# Tuning an antibody against ribosomal protein bL19

The target is large ribosomal subunit protein bL19: MNRGALIKLVESRYVRTDLPEFRPGDTVRVSYKVKEGNRTRIQDFEGIVIRIRRNGFNTTFTVRKVSYGVGVERIFPLHSPLIQKIDIVQRGRARRAKLYFIRNLSDREIRRKLRADRKRIDQDRAAERAAKEEAQKAQEPKASQE

The starting binder is an antibody Fv: VH: QVQLTESGPGLVAPSQSLSITCTVSGFSLTNDDYHWVRQPPGKGLEWLVVILENGKELYNSALKSRLSISKDNSKSQVFLKMNSLQTDDTAMYYCARDESMEYWGQGTTLTVSS VL: DIELTQSPATLSVTPGDSVSLSCRASQSVGSYLHWYQQKSHESPRLLIKYANTLVSGIPSRFSGSGSGTDFTLSINSVETEDFGMYFCQQSLGSPPTFGGGTKLEIK

Here is the predicted structure of the unmutated complex.
Amino acid sequence: MNRGALIKLVESRYVRTDLPEFRPGDTVRVSYKVKEGNRTRIQDFEGIVIRIRRNGFNTTFTVRKVSYGVGVERIFPLHSPLIQKIDIVQRGRARRAKLYFIRNLSDREIRRKLRADRKRIDQDRAAERAAKEEAQKAQEPKASQE
Amino acid sequence: QVQLTESGPGLVAPSQSLSITCTVSGFSLTNDDYHWVRQPPGKGLEWLVVILENGKELYNSALKSRLSISKDNSKSQVFLKMNSLQTDDTAMYYCARDESMEYWGQGTTLTVSS
Amino acid sequence: DIELTQSPATLSVTPGDSVSLSCRASQSVGSYLHWYQQKSHESPRLLIKYANTLVSGIPSRFSGSGSGTDFTLSINSVETEDFGMYFCQQSLGSPPTFGGGTKLEIK
């Protein structure tokens, strides 16, 4: 057994499957744990995903926001246990996998280039509606059929 | 729980300098932004300055010549200095933490009066 | 500076009413708009961050909406503890700025 295969086998046991699917161009809110001494608190970082660097267990993604007129970027390891959750704030349409050009654009220009991805938004809404209907069916008595 | 406590001189004569301190309970200063905001009696909030987690400082342009911000990570303290005080600098002075200013201190009153 | 205009300046209501407070920015702030409550002689208290995210510990009767230049804070079924001042604040531009506030008072 070669060393690379052994490493990948060990890493597969720590891959997270509880996070939503997202793409470059989506706006996400990353809630992550910050440890300071014996305390843990949750800190949010909300911005546009500008890159996903896929590398198996070592996959990272970069989120960019603007604070006080200053661009702020953070790189998150996707499978880090320090990520408590990721919320999808907005689905954005992007033609590229790397959105570094956003660094040089105004908010208006960014909105024009990353227009809402209606297809994925409609898919999210359809999935939410189906989940509500499934929950309602589970609560209905079978006696109503007769 | 995060706690912020401001301390300052209370009463200062015109043309003097203000030095006020924000003490942050139980946290390192290295992971967040820290703001100073003031509120004159009966008026709205006025943002003064922020020190970002990376050390960059951003100032209210109207007051920039009179303000400085600094921090001491070992003491978990953020400092505001303001020069050439005038009576219209009379206000409650708050420190606040984070971009959305989720955590605020109780404030410290500054009165500038002869 | 990005100016935030809040309306109405004063809103007189009876407990149980539902209300909406407006904040309009002089230029787009995206979703970088936050809402605060300030009661007399207290520090501001964050209610909503990033336009629509309810802060932990804030009652669910509070909600936020909007993006760009037009933002709304909604309070469904106002309670007696909700009376006080409400401010919006933008964090996109430099400097960050606050609105002038809306006073929510008992009719």

All structures and binding effects here are computed, not measured. Numbering is sequential along each chain. HC and LC mark the antibody's heavy and light chains, and residues without either label belong to the target.

The site lies mostly on target strands, with Tyr68 projecting from a loop to meet HC His35, HC Val50, HC Leu52 and LC Pro96. Elsewhere, salt bridges join HC Glu99 to Lys65, HC Arg97 to Glu36, HC Asp32 to Arg41 and LC Lys49 to Asp44. Each mutant is compared with the parent, the best design so far.

## LC Ser94→Ile

In CDR-L3, LC Ser94 only grazes Tyr68 and Gly69. The swap is likely a setback for predicted binding, so the parent stays. No reliable pose emerges to explain why, though a bulky, branched side chain may fit poorly beside this loop.

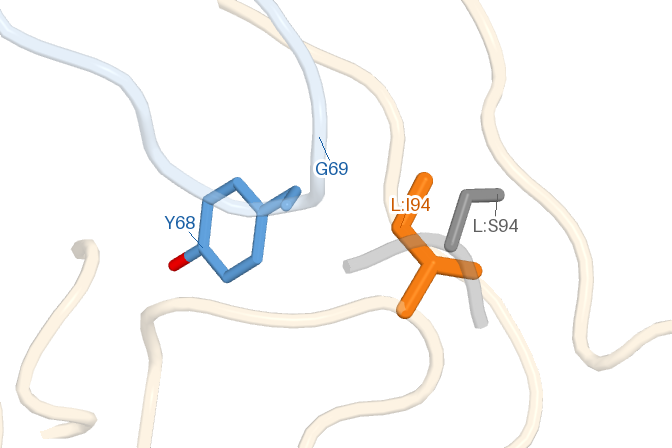
LC Ser94→Ile near Tyr68 and Gly69, with the old side chain gray, the new one orange and target residues blue. Throughout, dashed lines are the polar contacts of just the one model drawn; the text goes by what most predictions agree on, which may be fewer bonds.

## LC Ser31→Val/Tyr32→His/Asn52→Tyr

LC Ser31 hydrogen-bonds to Glu46, LC Tyr32 rests against Lys65 and Val66 and bonds to the latter's backbone, and LC Asn52 brushes Arg29. The combination is predicted to be neutral for binding and is not kept. The new residues only skim Glu46, Val66 and Val89, respectively, suggesting that the lost contacts contribute little.

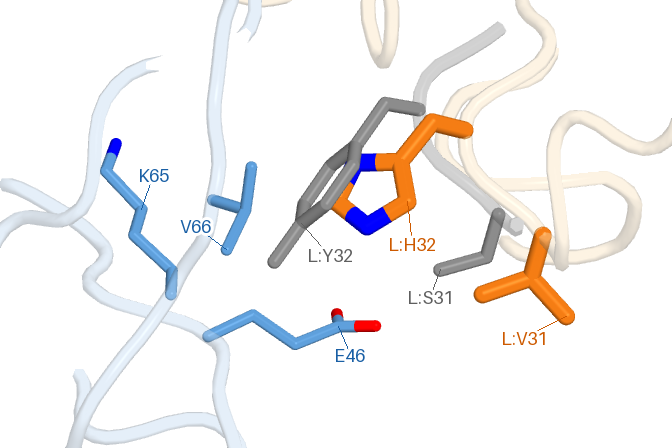
LC Ser31→Val/Tyr32→His beside Glu46, Lys65 and Val66.

## HC Leu58→Val/LC Leu92→Met

HC Leu58 in CDR-H2 touches Tyr68, while LC Leu92 in CDR-L3 touches Val66 and shares a backbone hydrogen bond with Gly69. In this model, the pair appears to leave the antibody better at binding, and the mutant becomes the parent.

Both positions keep their contacts. LC Met92 also reaches Asp107 and adds a backbone bond to Tyr68, which gains another hydrogen bond from HC Asp33. Better seating of this loop may outweigh losses such as the HC Asn31 bond to Glu36, but neither swap can be credited alone.

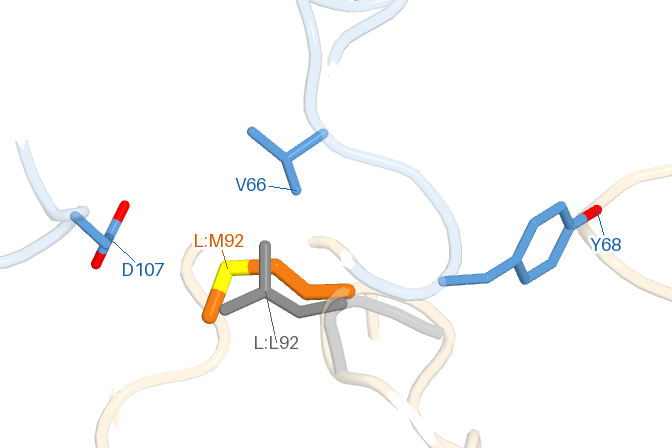
LC Leu92→Met with Val66, Tyr68 and Asp107.

## HC Arg97→Lys/HC Glu99→Leu/LC Gly93→Phe

In CDR-H3, HC Arg97 pairs with Glu36, while HC Glu99 pairs with Lys65, hydrogen-bonds to Ser67 and touches Tyr68. LC Gly93 grazes Tyr68 and Gly69. Following these swaps, predicted binding is greatly reduced, and the parent stays.

The antibody docks differently: HC Lys97 has no stable contact, HC Leu99 meets Ser67, and LC Phe93 meets Arg108. Losing the salt bridges is a plausible cause.

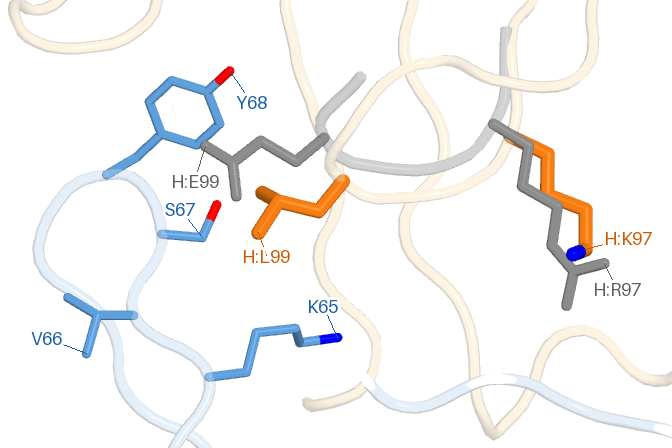
HC Arg97→Lys/Glu99→Leu near Lys65, Ser67 and Tyr68, with the parent overlaid on the mutant's pose.

## HC Tyr34→Leu/LC Tyr32→Ser/LC Met92→Leu

HC Tyr34 makes no lasting target contact, LC Tyr32 touches Lys65 and bonds to the Glu46 backbone, and LC Met92 holds the Tyr68 loop. Taken as a set, the swaps appear binding-neutral in the model and are dropped. LC Ser32 loses contact, while LC Leu92 gives up Asp107 but keeps the backbone bonds, so methionine itself seems inessential.

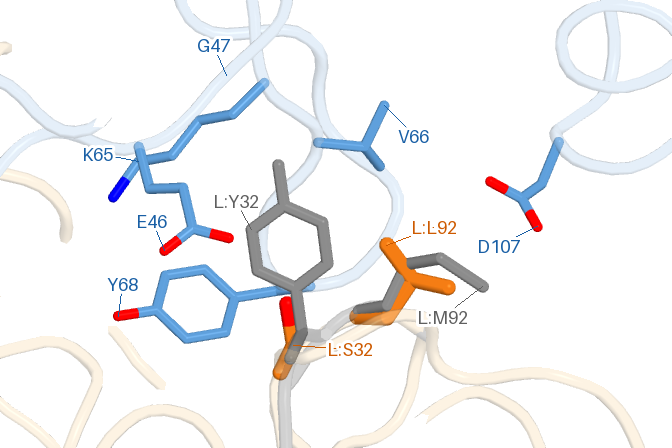
LC Tyr32→Ser/Met92→Leu with Glu46, Lys65, Val66, Tyr68 and Asp107.

## HC Asp32→Tyr/Lys56→Pro/Asp98→Tyr

HC Asp32 pairs with Arg41, HC Lys56 lies against Val70, and HC Asp98 brushes Tyr68. These swaps are expected to weaken the complex severely and are discarded. With no dependable pose, the cause is uncertain: removing acids may reduce attraction to Arg41, or proline may distort CDR-H2.

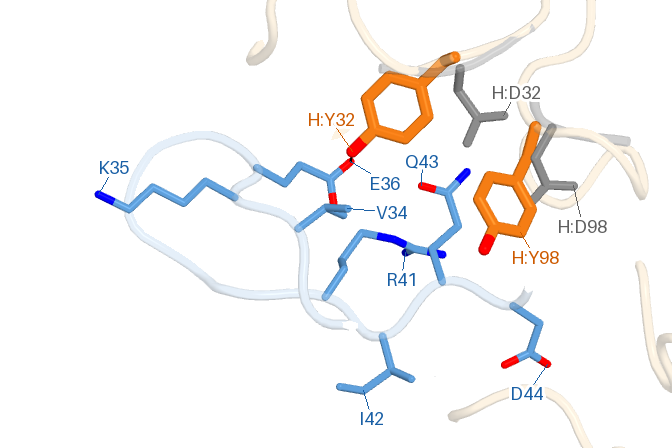
HC Asp32→Tyr/Asp98→Tyr near Glu36, Arg41 and Gln43.

## HC Glu53→Asp

In CDR-H2, HC Glu53 forms a salt bridge with Arg74. Shortening it is likely a wash for predicted binding, and the parent stays. The aspartate no longer holds the target, which suggests that this bridge is dispensable.

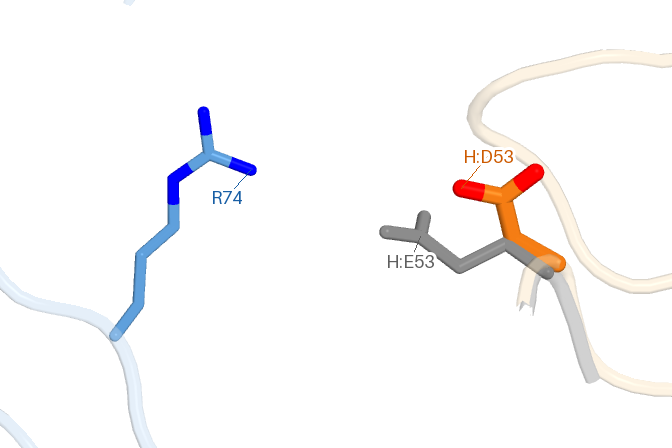
HC Glu53→Asp beside Arg74.

## HC Asp32→Tyr/LC Tyr32→Ser/LC Lys49→Gln

HC Asp32 pairs with Arg41, framework residue LC Lys49 pairs with Asp44, and LC Tyr32 contacts Glu46 and Lys65. The combination is computed to be favorable for binding and becomes the parent.

HC Tyr32 hydrogen-bonds to Glu36, while LC Ser32 and LC Gln49 merely graze Lys65 and Ile42, respectively. Arg41 gains a salt bridge with HC Glu102, which may compensate for its lost partner. The contacts do not reveal which swap drives the gain.

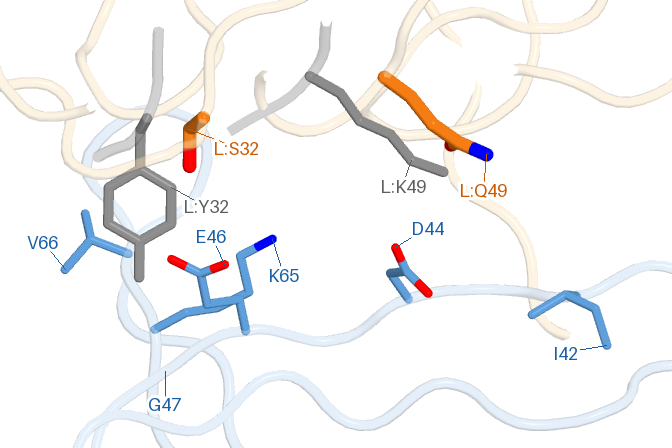
LC Tyr32→Ser/Lys49→Gln with Ile42, Asp44, Glu46 and Lys65.

## HC Val50→Ile/LC Ser32→Thr/LC Tyr50→Phe

HC Val50 sits against Tyr68, LC Ser32 skims Lys65, and the LC Tyr50 backbone bonds to Arg29. In this model, the swaps appear to leave the antibody worse at binding, so the parent stays.

LC Phe50 keeps its bond and touches Asp44, while LC Thr32 has no stable partner. HC Ile50 still meets Tyr68, but HC Asp33 loses its hold on that residue, hinting that the added bulk disturbs the pocket.

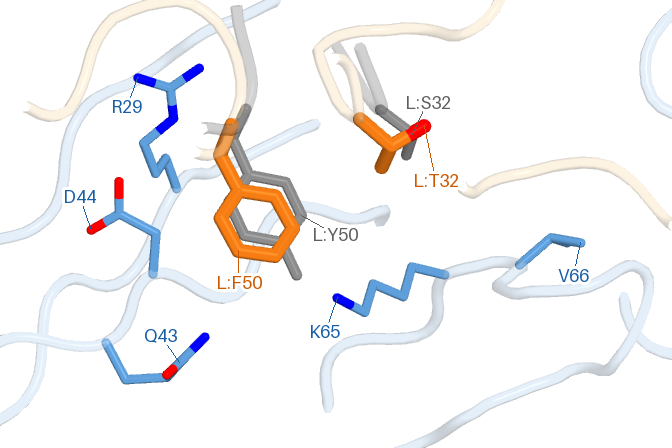
LC Ser32→Thr/Tyr50→Phe near Arg29, Asp44 and Lys65.

## LC Ser91→Gly

LC Ser91 in CDR-L3 bonds to Tyr68, backbone to backbone. Following the swap, modelled binding is reduced, and the mutant is dropped. The bond survives, so contacts do not explain the loss; glycine may make the loop too flexible.

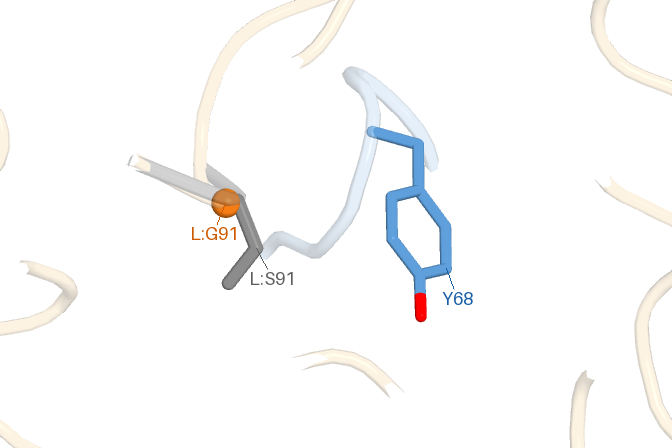
LC Ser91→Gly beside Tyr68.

## LC Val55→Glu

LC Val55 in CDR-L2 has no persistent target contact. Taken on its own, the swap appears to favor binding in the model, and it is carried forward.

LC Glu55 forms a salt bridge with Arg41 as HC Asp98 loses its own. LC Qln49's place in the interface also shifts, adding a hydrogen bond to Gln43, while HC Tyr32 lets go of Glu36. The benefit probably comes from a well-placed acid at a previously idle position.

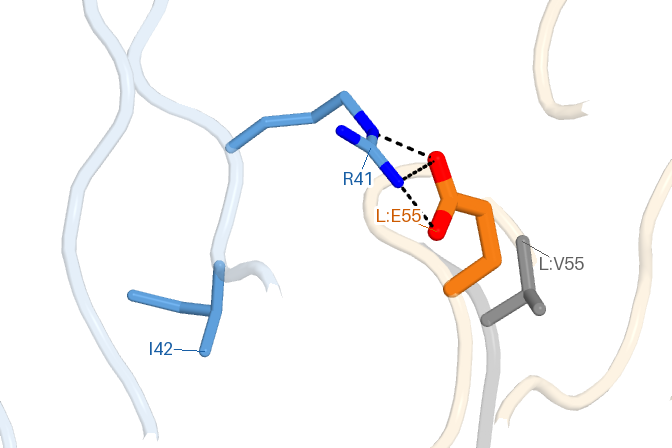
LC Val55→Glu with Arg41 and Ile42.

## HC Glu102→Val/LC Ser56→Glu

HC Glu102 pairs with Arg41 but sits near the like-charged Glu36. LC Ser56 touches Arg41 and bonds through its backbone to Arg39. The swaps are expected to leave the strength of the complex about unchanged and are not kept.

HC Val102 still lies against Arg41, and LC Glu56 only brushes Arg39. HC Asp98 regains its bridge to Arg41, perhaps offsetting the loss.

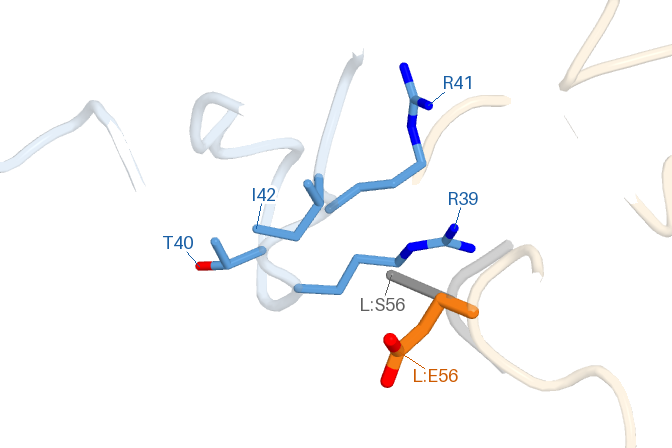
LC Ser56→Glu near Arg39 and Arg41.

## HC Glu102→Asp/LC Ser32→Tyr

HC Glu102 pairs with Arg41, and LC Ser32 lightly touches Lys65. This pair of swaps is likely a setback for predicted binding, so the parent stays.

HC Asp102 keeps the bridge and LC Tyr32 regains Glu46 and Lys65, but HC Tyr103 loses Glu36 and LC Gln49 loses Gln43. Those indirect losses may outweigh the restored contacts.

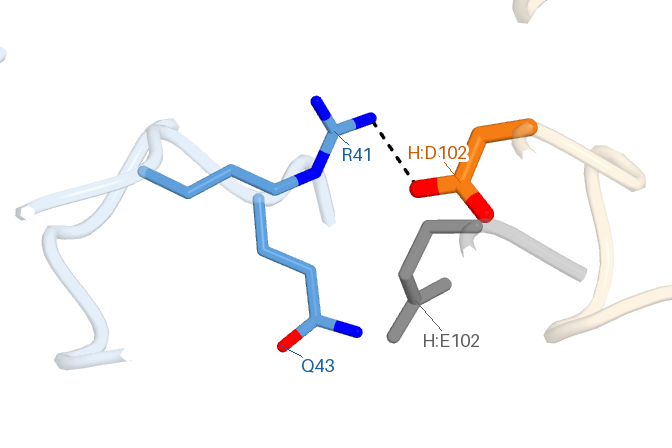
HC Glu102→Asp with Arg41 and Gln43.

## HC Lys56→Arg/LC Ser94→Asn

HC Lys56 rests on Val70, and LC Ser94 grazes Tyr68 and Gly69. The pair is predicted to be neutral for binding and is set aside. Both replacements repeat the old contacts, probably because they preserve charge and polarity.

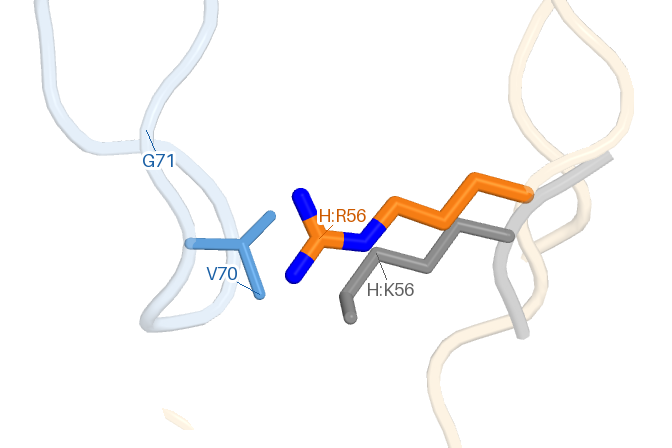
HC Lys56→Arg beside Val70 and Gly71.

## LC Ser31→Thr/Pro96→Val

LC Ser31 hydrogen-bonds to Arg29 and Glu46, and LC Pro96 flanks Tyr68. In this model, the swaps appear to leave the antibody no better or worse at binding, and the parent stays. Threonine keeps the bonds and leans on Glu46, while valine still meets Tyr68, so similar chemistry seems to suffice.

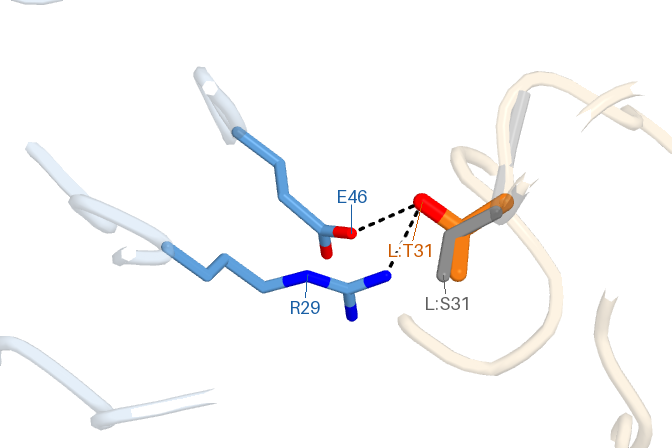
LC Ser31→Thr with Arg29 and Glu46.

## HC Glu99→Ile/LC Gln49→His/LC Ser91→His

HC Glu99 engages Lys65, Ser67 and Tyr68. LC Gln49 bonds to Gln43 and the backbones of Ile42 and Asp44, and LC Ser91 bonds to the Tyr68 backbone. Following these swaps, computed binding is sharply reduced, and the mutant is discarded.

HC Ile99 touches Ser67 and Tyr68 without polar bonds, LC His49 merely rests against Asp44, and LC His91 keeps its backbone bond. The lost salt bridge and hydrogen bonds are the likely cost.

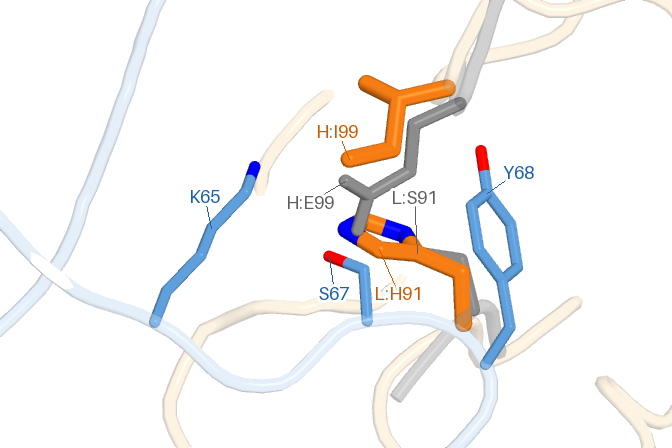
HC Glu99→Ile/LC Ser91→His near Lys65, Ser67 and Tyr68.

## What bL19 wants from a binder

The best design carries HC Asp32→Tyr/Leu58→Val and LC Tyr32→Ser/Lys49→Gln/Val55→Glu/Leu92→Met. It is predicted to bind far better than the starting antibody, with a confidently modelled interface.

Its sequence is: VH: QVQLTESGPGLVAPSQSLSITCTVSGFSLTNYDYHWVRQPPGKGLEWLVVILENGKEVYNSALKSRLSISKDNSKSQVFLKMNSLQTDDTAMYYCARDESMEYWGQGTTLTVSS VL: DIELTQSPATLSVTPGDSVSLSCRASQSVGSSLHWYQQKSHESPRLLIQYANTLESGIPSRFSGSGSGTDFTLSINSVETEDFGMYFCQQSMGSPPTFGGGTKLEIK

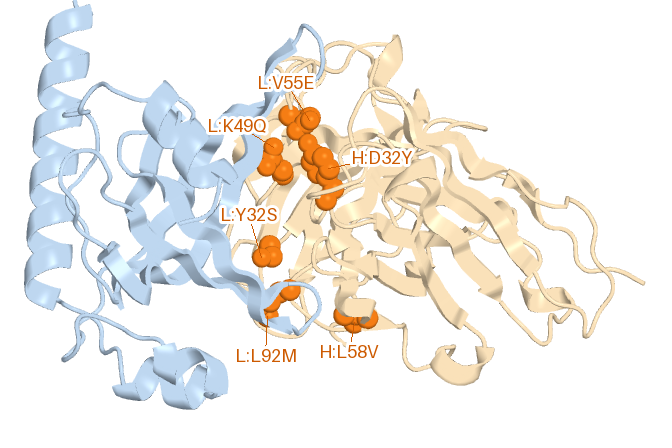
The final complex, with the target pale blue, the binder pale orange and the changed side chains as orange spheres.

The predictions favor a snug pocket for Tyr68, with nonpolar walls at HC Val50, HC Leu52 and LC Pro96 and hydrogen bonds from HC Asp33 and HC His35. LC positions 91 and 92 hold the target loop by its backbone, with serine preferred over glycine at the first and methionine or leucine acceptable at the second.

Along the strands, they favor complementary charges: HC Glu99 for Lys65, HC Arg97 for Glu36, and LC Glu55 for Arg41, the only gain traced to a single swap. A polar LC Gln49 and a small LC Ser32 also suit the site, though neither is tested alone.

They argue against isoleucine at LC 94 and, on the evidence of combined swaps only, against hydrophobic residues at HC 99 or extra bulk at HC 50.